User: The target is a DUF5071 domain-containing protein from Acholeplasmataceae: MTGDILKLLSELNWNNKEKQTIAIKVLSSRKDYNFKMLIAPLQNEFYENQGIWWKDIALGCAIVLSNKSDSEIINLLPDLLVWLQDLNWPGAVEVFERLKKIPYLLIKKYLNDTIYKAQIENDDQWIEWLTLLNKSLLTL

The starting binder is a nanobody: QVQLVESGGGLVQPGGRLRLSCAASGFTSSILAMQWYRQSPGTERELVAAILISDGDTDYGDSVKGRFTISRDNAKTTVYLEMNSLKPEDTATYYCSAHAGKDLYWGRGTQVTVSS

Predicted complex (target, then binder):
Amino acid sequence: MTGDILKLLSELNWNNKEKQTIAIKVLSSRKDYNFKMLIAPLQNEFYENQGIWWKDIALGCAIVLSNKSDSEIINLLPDLLVWLQDLNWPGAVEVFERLKKIPYLLIKKYLNDTIYKAQIENDDQWIEWLTLLNKSLLTL
Amino acid sequence: QVQLVESGGGLVQPGGRLRLSCAASGFTSSILAMQWYRQSPGTERELVAAILISDGDTDYGDSVKGRFTISRDNAKTTVYLEMNSLKPEDTATYYCSAHAGKDLYWGRGTQVTVSS
Repeated sequence: MTGDILKLLSELNWNNKEKQTIAIKVLSSRKDYNFKMLIAPLQNEFYENQGIWWKDIALGCAIVLSNKSDSEIINLLPDLLVWLQDLNWPGAVEVFERLKKIPYLLIKKYLNDTIYKAQIENDDQWIEWLTLLNKSLLTL
Repeated sequence: QVQLVESGGGLVQPGGRLRLSCAASGFTSSILAMQWYRQSPGTERELVAAILISDGDTDYGDSVKGRFTISRDNAKTTVYLEMNSLKPEDTATYYCSAHAGKDLYWGRGTQVTVSS
């Protein structure tokens, strides 16, 4: 990861709206970085080692992801579904709304696999949100 | 400008057949998927059929499996819905939709009425 990408990611922080708005715009258009870094809940150890709390940047990350095309995020779908474990997590609602726009045919296997995993883990909140997403995709 | 134009709707008797077409034009992003949805008054819009434009993979709503077929033309700009063994329950406005870029686009719909 380049230093200018890490700086932009750090500026997704909610505590400075002007810098956040600029960082969202730049990261949304740039294609020269690993988009997995935007999946803030799954990158918490990396960000912590950089002195960044993932919850401070998560909303900005979700907004950047919501601006990416379907083809740019298709390989991230399993990880994005993990973000729905708790809709009180910053960015979770934004991710949910973005996932409602994915073609059902592209997401259905990942969604079914994730529902199965949530059932095995007895994660009732996660099951509820994944089931609601599934219904939303089928009955637009 | 982006357009999805449906055609082929009409009145047909139970057991009959219809073929719907949806022509896509004006897209600047590649179309990833196209679908047919339908809606009866007082209900939510429900998925009827979907196709991935690049590889032709398809899926269908449970109530139409085996009776309806979605397909695409060679130019990948028009999709069709072949509807066979039509039932009164298939009466609805049928909408074409397309995923392109990060957006979902809709046509204005075509009416299908199955009645004796």

Where does it sit?

Advisor: On a largely helical surface spanning target N67 and D70, the stretch from K101 to K108, and the tail from L137 to L140. The CDRs meet the first two patches, and the framework holds the tail. Numbering is sequential along each chain, with no antibody scheme. All structures and binding effects here are computed, not measured.

User: The first round tries K102→F + L104→Y in CDR3. What happens?

Advisor: Binder K102 rests against target N67, and L104 grazes target L140. The pair underperforms badly in silico. No reliable pose emerges, so contacts cannot implicate either aromatic ring.

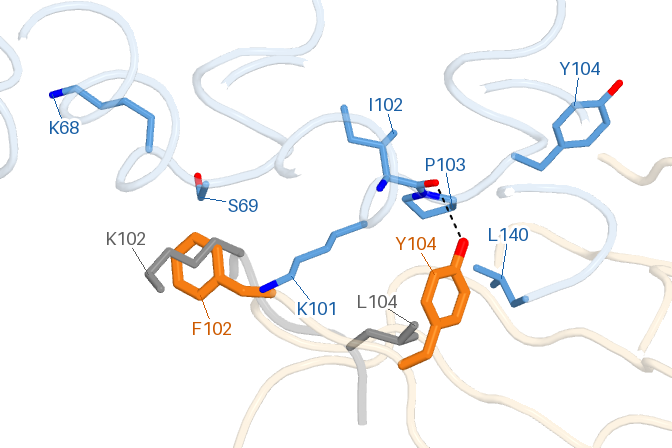
Binder K102→F + L104→Y near target K68, P103 and L140, with old side chains gray, new ones orange and target residues blue. Throughout, dashed lines are the polar contacts of just the one model drawn; the text follows the consensus of the predictions, so the two can differ.

User: What about D57→S + K102→G?

Advisor: D57, in CDR2, only brushes target L105, while K102 lies on target N67. Predicted affinity decreases sharply, and the binder's placement is uncertain. Glycine removes a packing side chain and may loosen CDR3, but serine could contribute too.

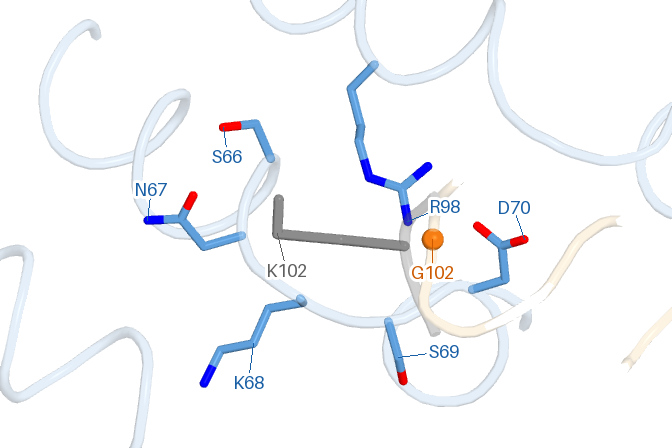
Binder K102→G beside target N67, K68 and D70.

User: And D57→E + L104→Y?

Advisor: The old residues lightly touch target L105 and L140, respectively. This combination is predicted to be neutral. Glutamate reaches target L105, while tyrosine contacts target K101 and L140 and hydrogen-bonds to the target's I102 backbone. Losses elsewhere, including binder K102 against target N67, may offset that. Since tyrosine is tolerated here, K102→F becomes the likelier culprit in the first round.

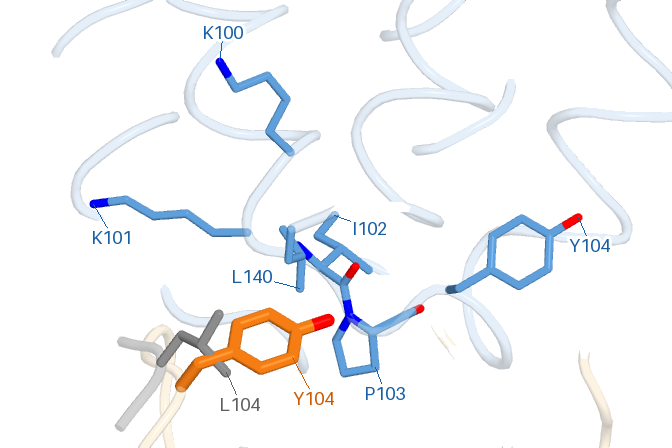
Binder L104→Y near target K101, I102 and L140.

User: How does Q35→F + H99→Y fare?

Advisor: Q35 has no stable target contact. H99, in CDR3, hydrogen-bonds to the target's K101 backbone and lies against its I102 and P103. Predicted affinity barely changes, although the binder shifts. Phenylalanine meets target L105 and L140, and tyrosine hydrogen-bonds to target D70, but binder Y37 loses its hold on the tail. One set of contacts seems to replace another.

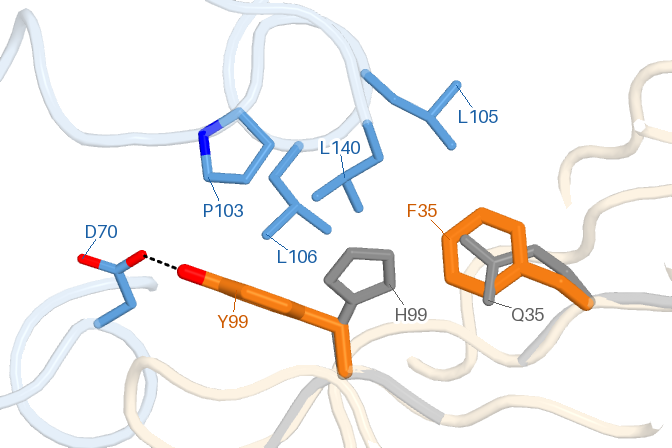
Binder Q35→F + H99→Y near target D70, P103, L105 and L140, with the old binder laid onto the new pose.

User: Next is I53→N + H99→L.

Advisor: I53 makes no lasting contact, whereas H99 bonds to the target's K101 backbone. These mutations are predicted to be strongly deleterious, with no dependable pose. Leucine cannot supply that hydrogen bond, and asparagine might disturb CDR2, but neither explanation is established.

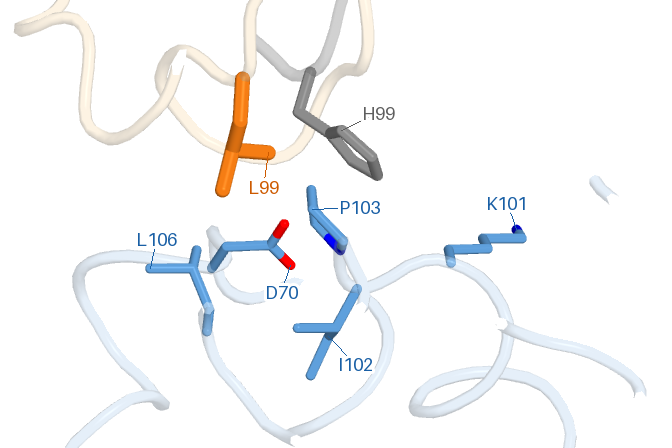
Binder H99→L near target K101, I102 and P103.

User: What does L32→R + Q35→G do?

Advisor: L32, in CDR1, sits against target D70 and L106, and Q35 has no steady partner. The pair is expected to reduce affinity greatly, and the model finds no convincing complex. Arginine may suit the hydrophobic target L106 poorly, or glycine may destabilize the binder's strand.

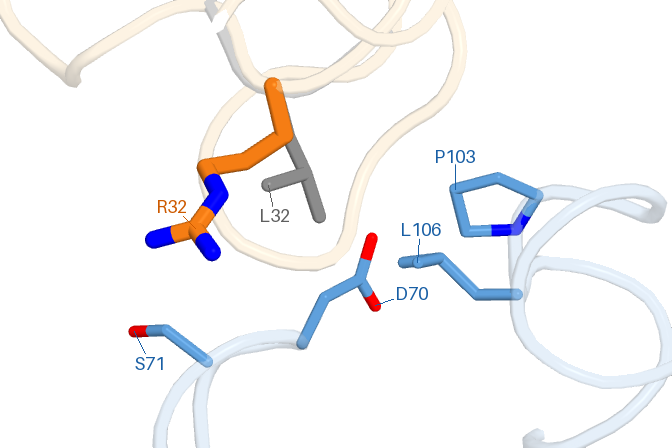
Binder L32→R near target D70, P103 and L106, with the variant laid onto the earlier pose.

User: And L32→I + H99→N?

Advisor: L32 contacts target D70 and L106, while H99 engages target K101 through P103. Predicted affinity increases substantially, and this becomes the working design. Asparagine keeps the bond to the target's K101 backbone and the contact with its P103. Isoleucine touches its surroundings only lightly, and binder R45 picks up target L140. Smaller asparagine may make the same bond with less crowding, but the contacts hardly explain so large a gain, and credit cannot be divided.

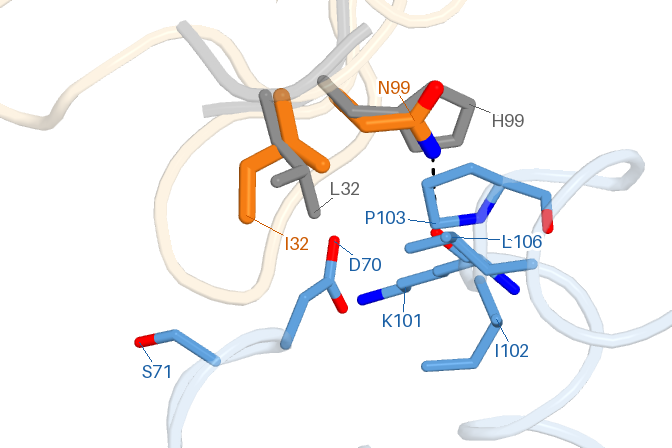
Binder L32→I + H99→N near target D70, K101, P103 and L106.

User: On that design, what about D57→L + K102→W?

Advisor: D57 skims target L105, and K102 leans on target N67. The variant falls far below the working design in silico and has no trustworthy pose. Both replacements put hydrophobic groups where charges were, possibly at a cost near solvent.

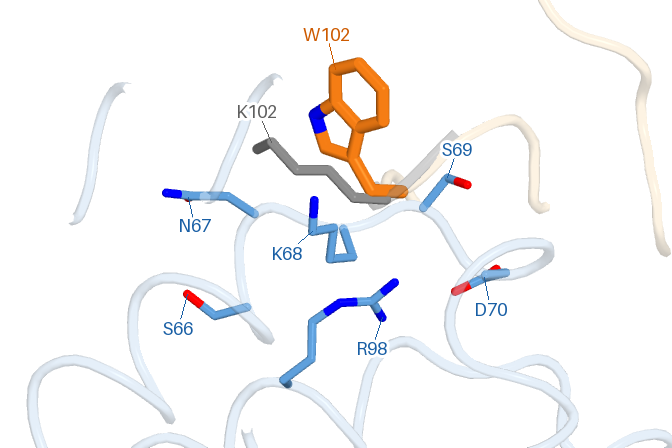
Binder K102→W beside target N67, K68 and S69.

User: How about N99→P + K102→N?

Advisor: N99 bonds to the target's K101 backbone and touches its P103, while K102 contacts target N67. No real change in affinity is expected, so the working design stays. Proline keeps only the P103 contact. The new asparagine adds a hydrogen bond to the target's S66 backbone, and binder Q35 gains one to the target's Y104 backbone. These may compensate for the lost bond.

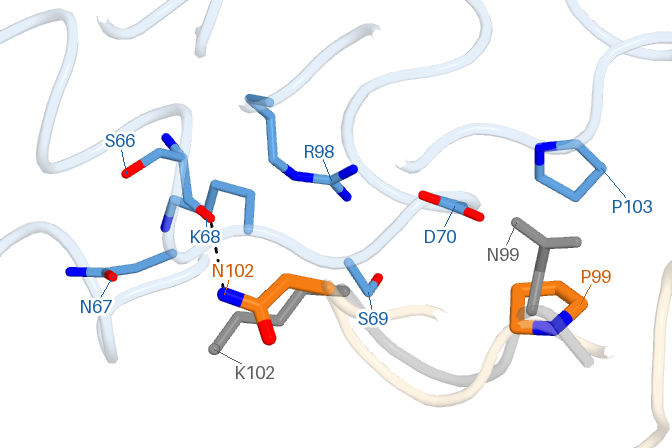
Binder N99→P + K102→N near target S66, N67 and P103.

User: And N99→G + K102→Y?

Advisor: The same contacts with target K101, P103 and N67 are at stake. This pair is also predicted to be neutral. Glycine scarcely reaches target P103, while tyrosine spreads across target N67, K68 and S69, perhaps making up the difference. So position 102 can accept a ring, at least alongside this tiny residue at 99.

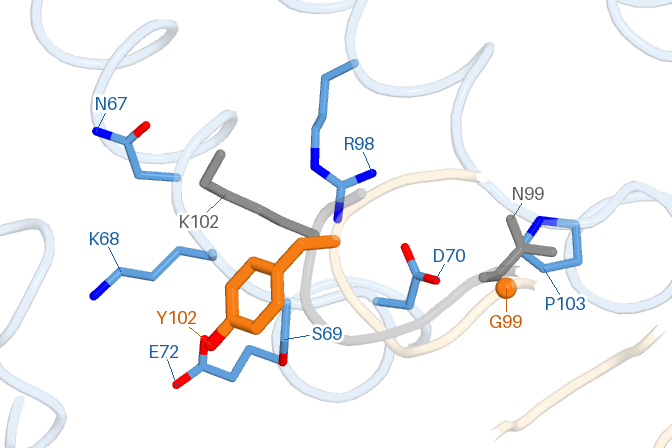
Binder N99→G + K102→Y near target N67, K68, S69 and P103.

User: What follows from D57→I + N99→Y?

Advisor: D57 glances off target L105, and N99 holds the target's K101 backbone. Predicted affinity drops steeply, with no credible pose. Tyrosine at 99 was tolerated earlier only in a shifted complex containing Q35→F, so it may not fit here. Isoleucine could also be responsible.

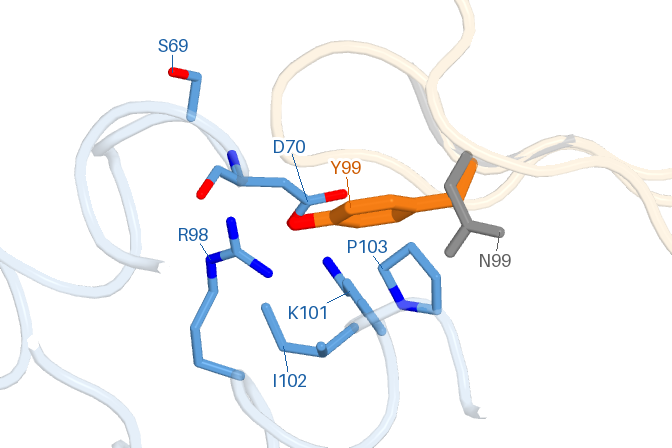
Binder N99→Y near target D70, K101 and P103, with the variant laid onto the earlier pose.

User: Then T58→R + N99→R?

Advisor: T58 makes marginal contact with target L105, and N99 lies by target K101 and P103. The double arginine is expected to reduce affinity severely, and its position is unresolved. Crowding at 99, or extra positive charge near the target's lysines, could be the cause.

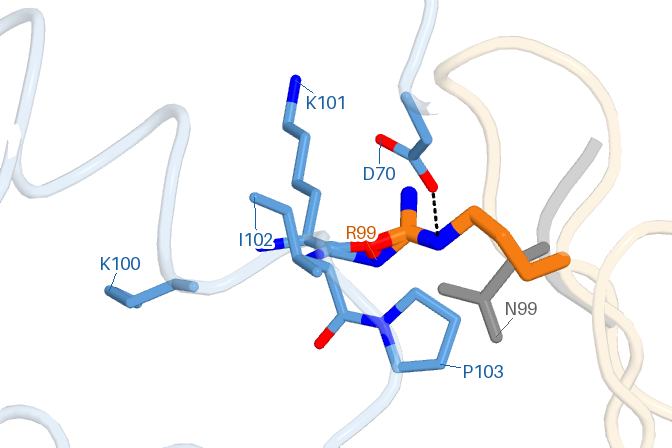
Binder N99→R near target K100, K101 and P103.

User: What about D59→F + K102→T?

Advisor: D59 touches target L105 and forms a salt bridge with target K108, while K102 meets target N67. This round underperforms by a wide margin in silico. Phenylalanine contacts target Y104, L105, K108 and L138, and threonine contacts target N67 and K68, but the salt bridge is gone. Extra packing may not repay losing that charge pair, though threonine's part is unknown.

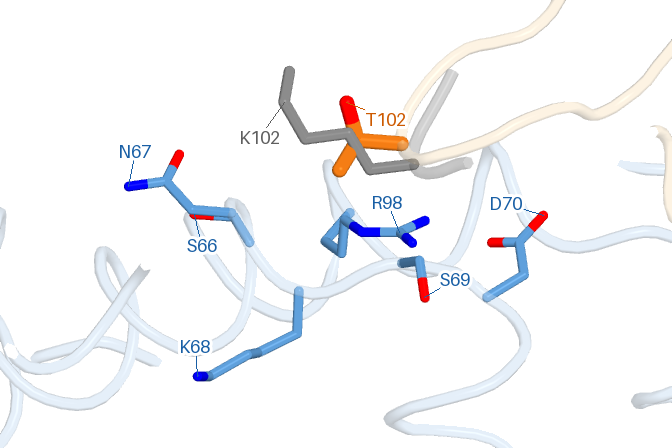
Binder K102→T beside target N67 and K68.

User: How does D57→T + G101→A compare?

Advisor: D57 just reaches target L105, and binder G101 shares a backbone hydrogen bond with target D70. The pair is predicted to be beneficial and is carried into the working design. Both contacts persist, while binder I32 settles against target P103 and binder L47 against target Y104. Alanine may stiffen CDR3 while preserving the bond, but its effect cannot be separated from threonine's.

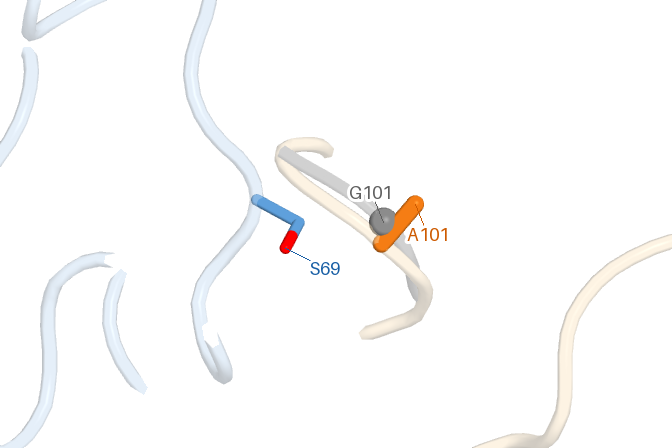
Binder G101→A near target S69.

User: From there, what does I32→A + A33→L do?

Advisor: I32 lies against target D70 and P103, and A33 also touches that proline. Predicted affinity decreases heavily, with no well-defined complex. Moving bulk along by one position may leave a gap at 32 and a clash at 33.

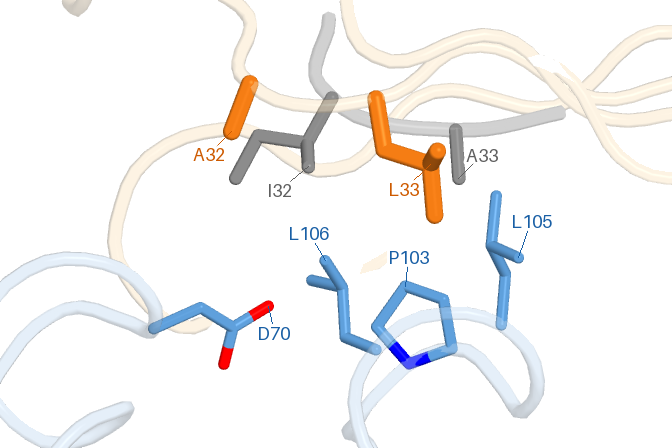
Binder I32→A + A33→L near target D70, P103 and L106.

User: And I51→T + L52→T?

Advisor: I51 is at the fringe of target L105, while L52 covers target L105 and L106. The variant plainly underperforms in silico. The threonines retain those contacts, but binder I32 loses its packing against target D70 and P103. A smaller, more polar residue at 52 probably covers the leucines less well, and the change at 51 may unsettle the loop.

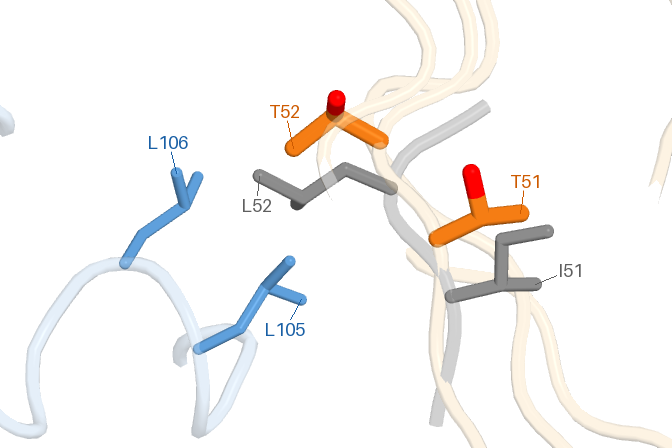
Binder I51→T + L52→T beside target L105 and L106.

User: What about T57→D + L104→T?

Advisor: T57 brushes target L105, and binder L104 now rests on target L140. The pair is predicted to be strongly deleterious. Aspartate keeps the faint contact. Threonine bonds to the target's K101 backbone but leaves target L140, and binder R45 and L47 also lose packing against the tail. Weaker hydrophobic cover there is a plausible cause, although restoring aspartate may contribute.

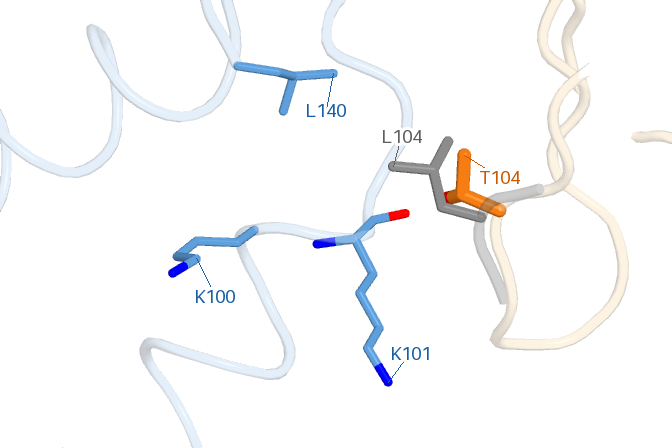
Binder T57→D + L104→T, shown at position 104 near target K100, K101 and L140.

User: Which design is best overall?

Advisor: The one carrying L32→I + D57→T + H99→N + G101→A. It far outperforms the start in silico, with a confidently modelled interface: QVQLVESGGGLVQPGGRLRLSCAASGFTSSIIAMQWYRQSPGTERELVAAILISDGTTDYGDSVKGRFTISRDNAKTTVYLEMNSLKPEDTATYYCSANAAKDLYWGRGTQVTVSS

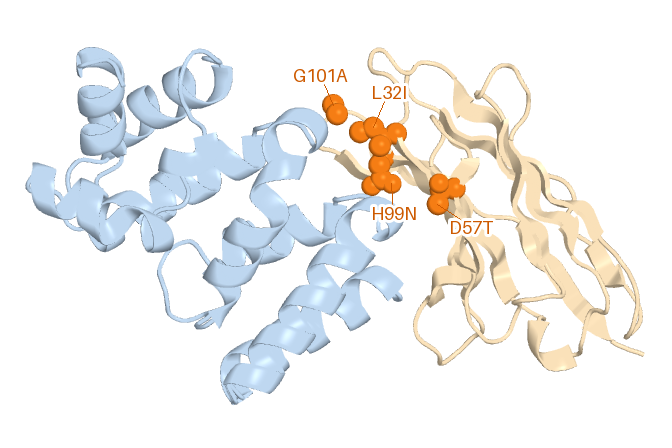
The whole final complex, with the target pale blue, the binder pale orange and side chains differing from the start as orange spheres.

User: What does this target want from a binder?

Advisor: The predictions favor hydrophobic cover for its central patch: isoleucine at binder 32 and a small alanine at 33 against target P103, and leucine at 52 over target L105 and L106. At the target's tail, binder Y37, R45, L104 and W106 gather around L140, while Y37 and L47 bond to the backbone. Position 104 appears to need a large side chain that can pack there.

Around these patches, they favor acidic binder D59 and E44 facing target K108 and K135, and alanine at 101 bonding through its backbone to target D70. Compact residues suit 99, with asparagine in the best design. Threonine at 57 and lysine at 102 are also retained, though 102 accepts asparagine or tyrosine alongside a change at 99.

The predictions discourage arginine or leucine at 99, hydrophobic replacements at 57, added bulk at 33, and giving up the salt bridge at 59 or the leucines at 52 and 104. Because mutations come in pairs, these preferences remain inferences, and more contacts alone do not ensure higher predicted affinity.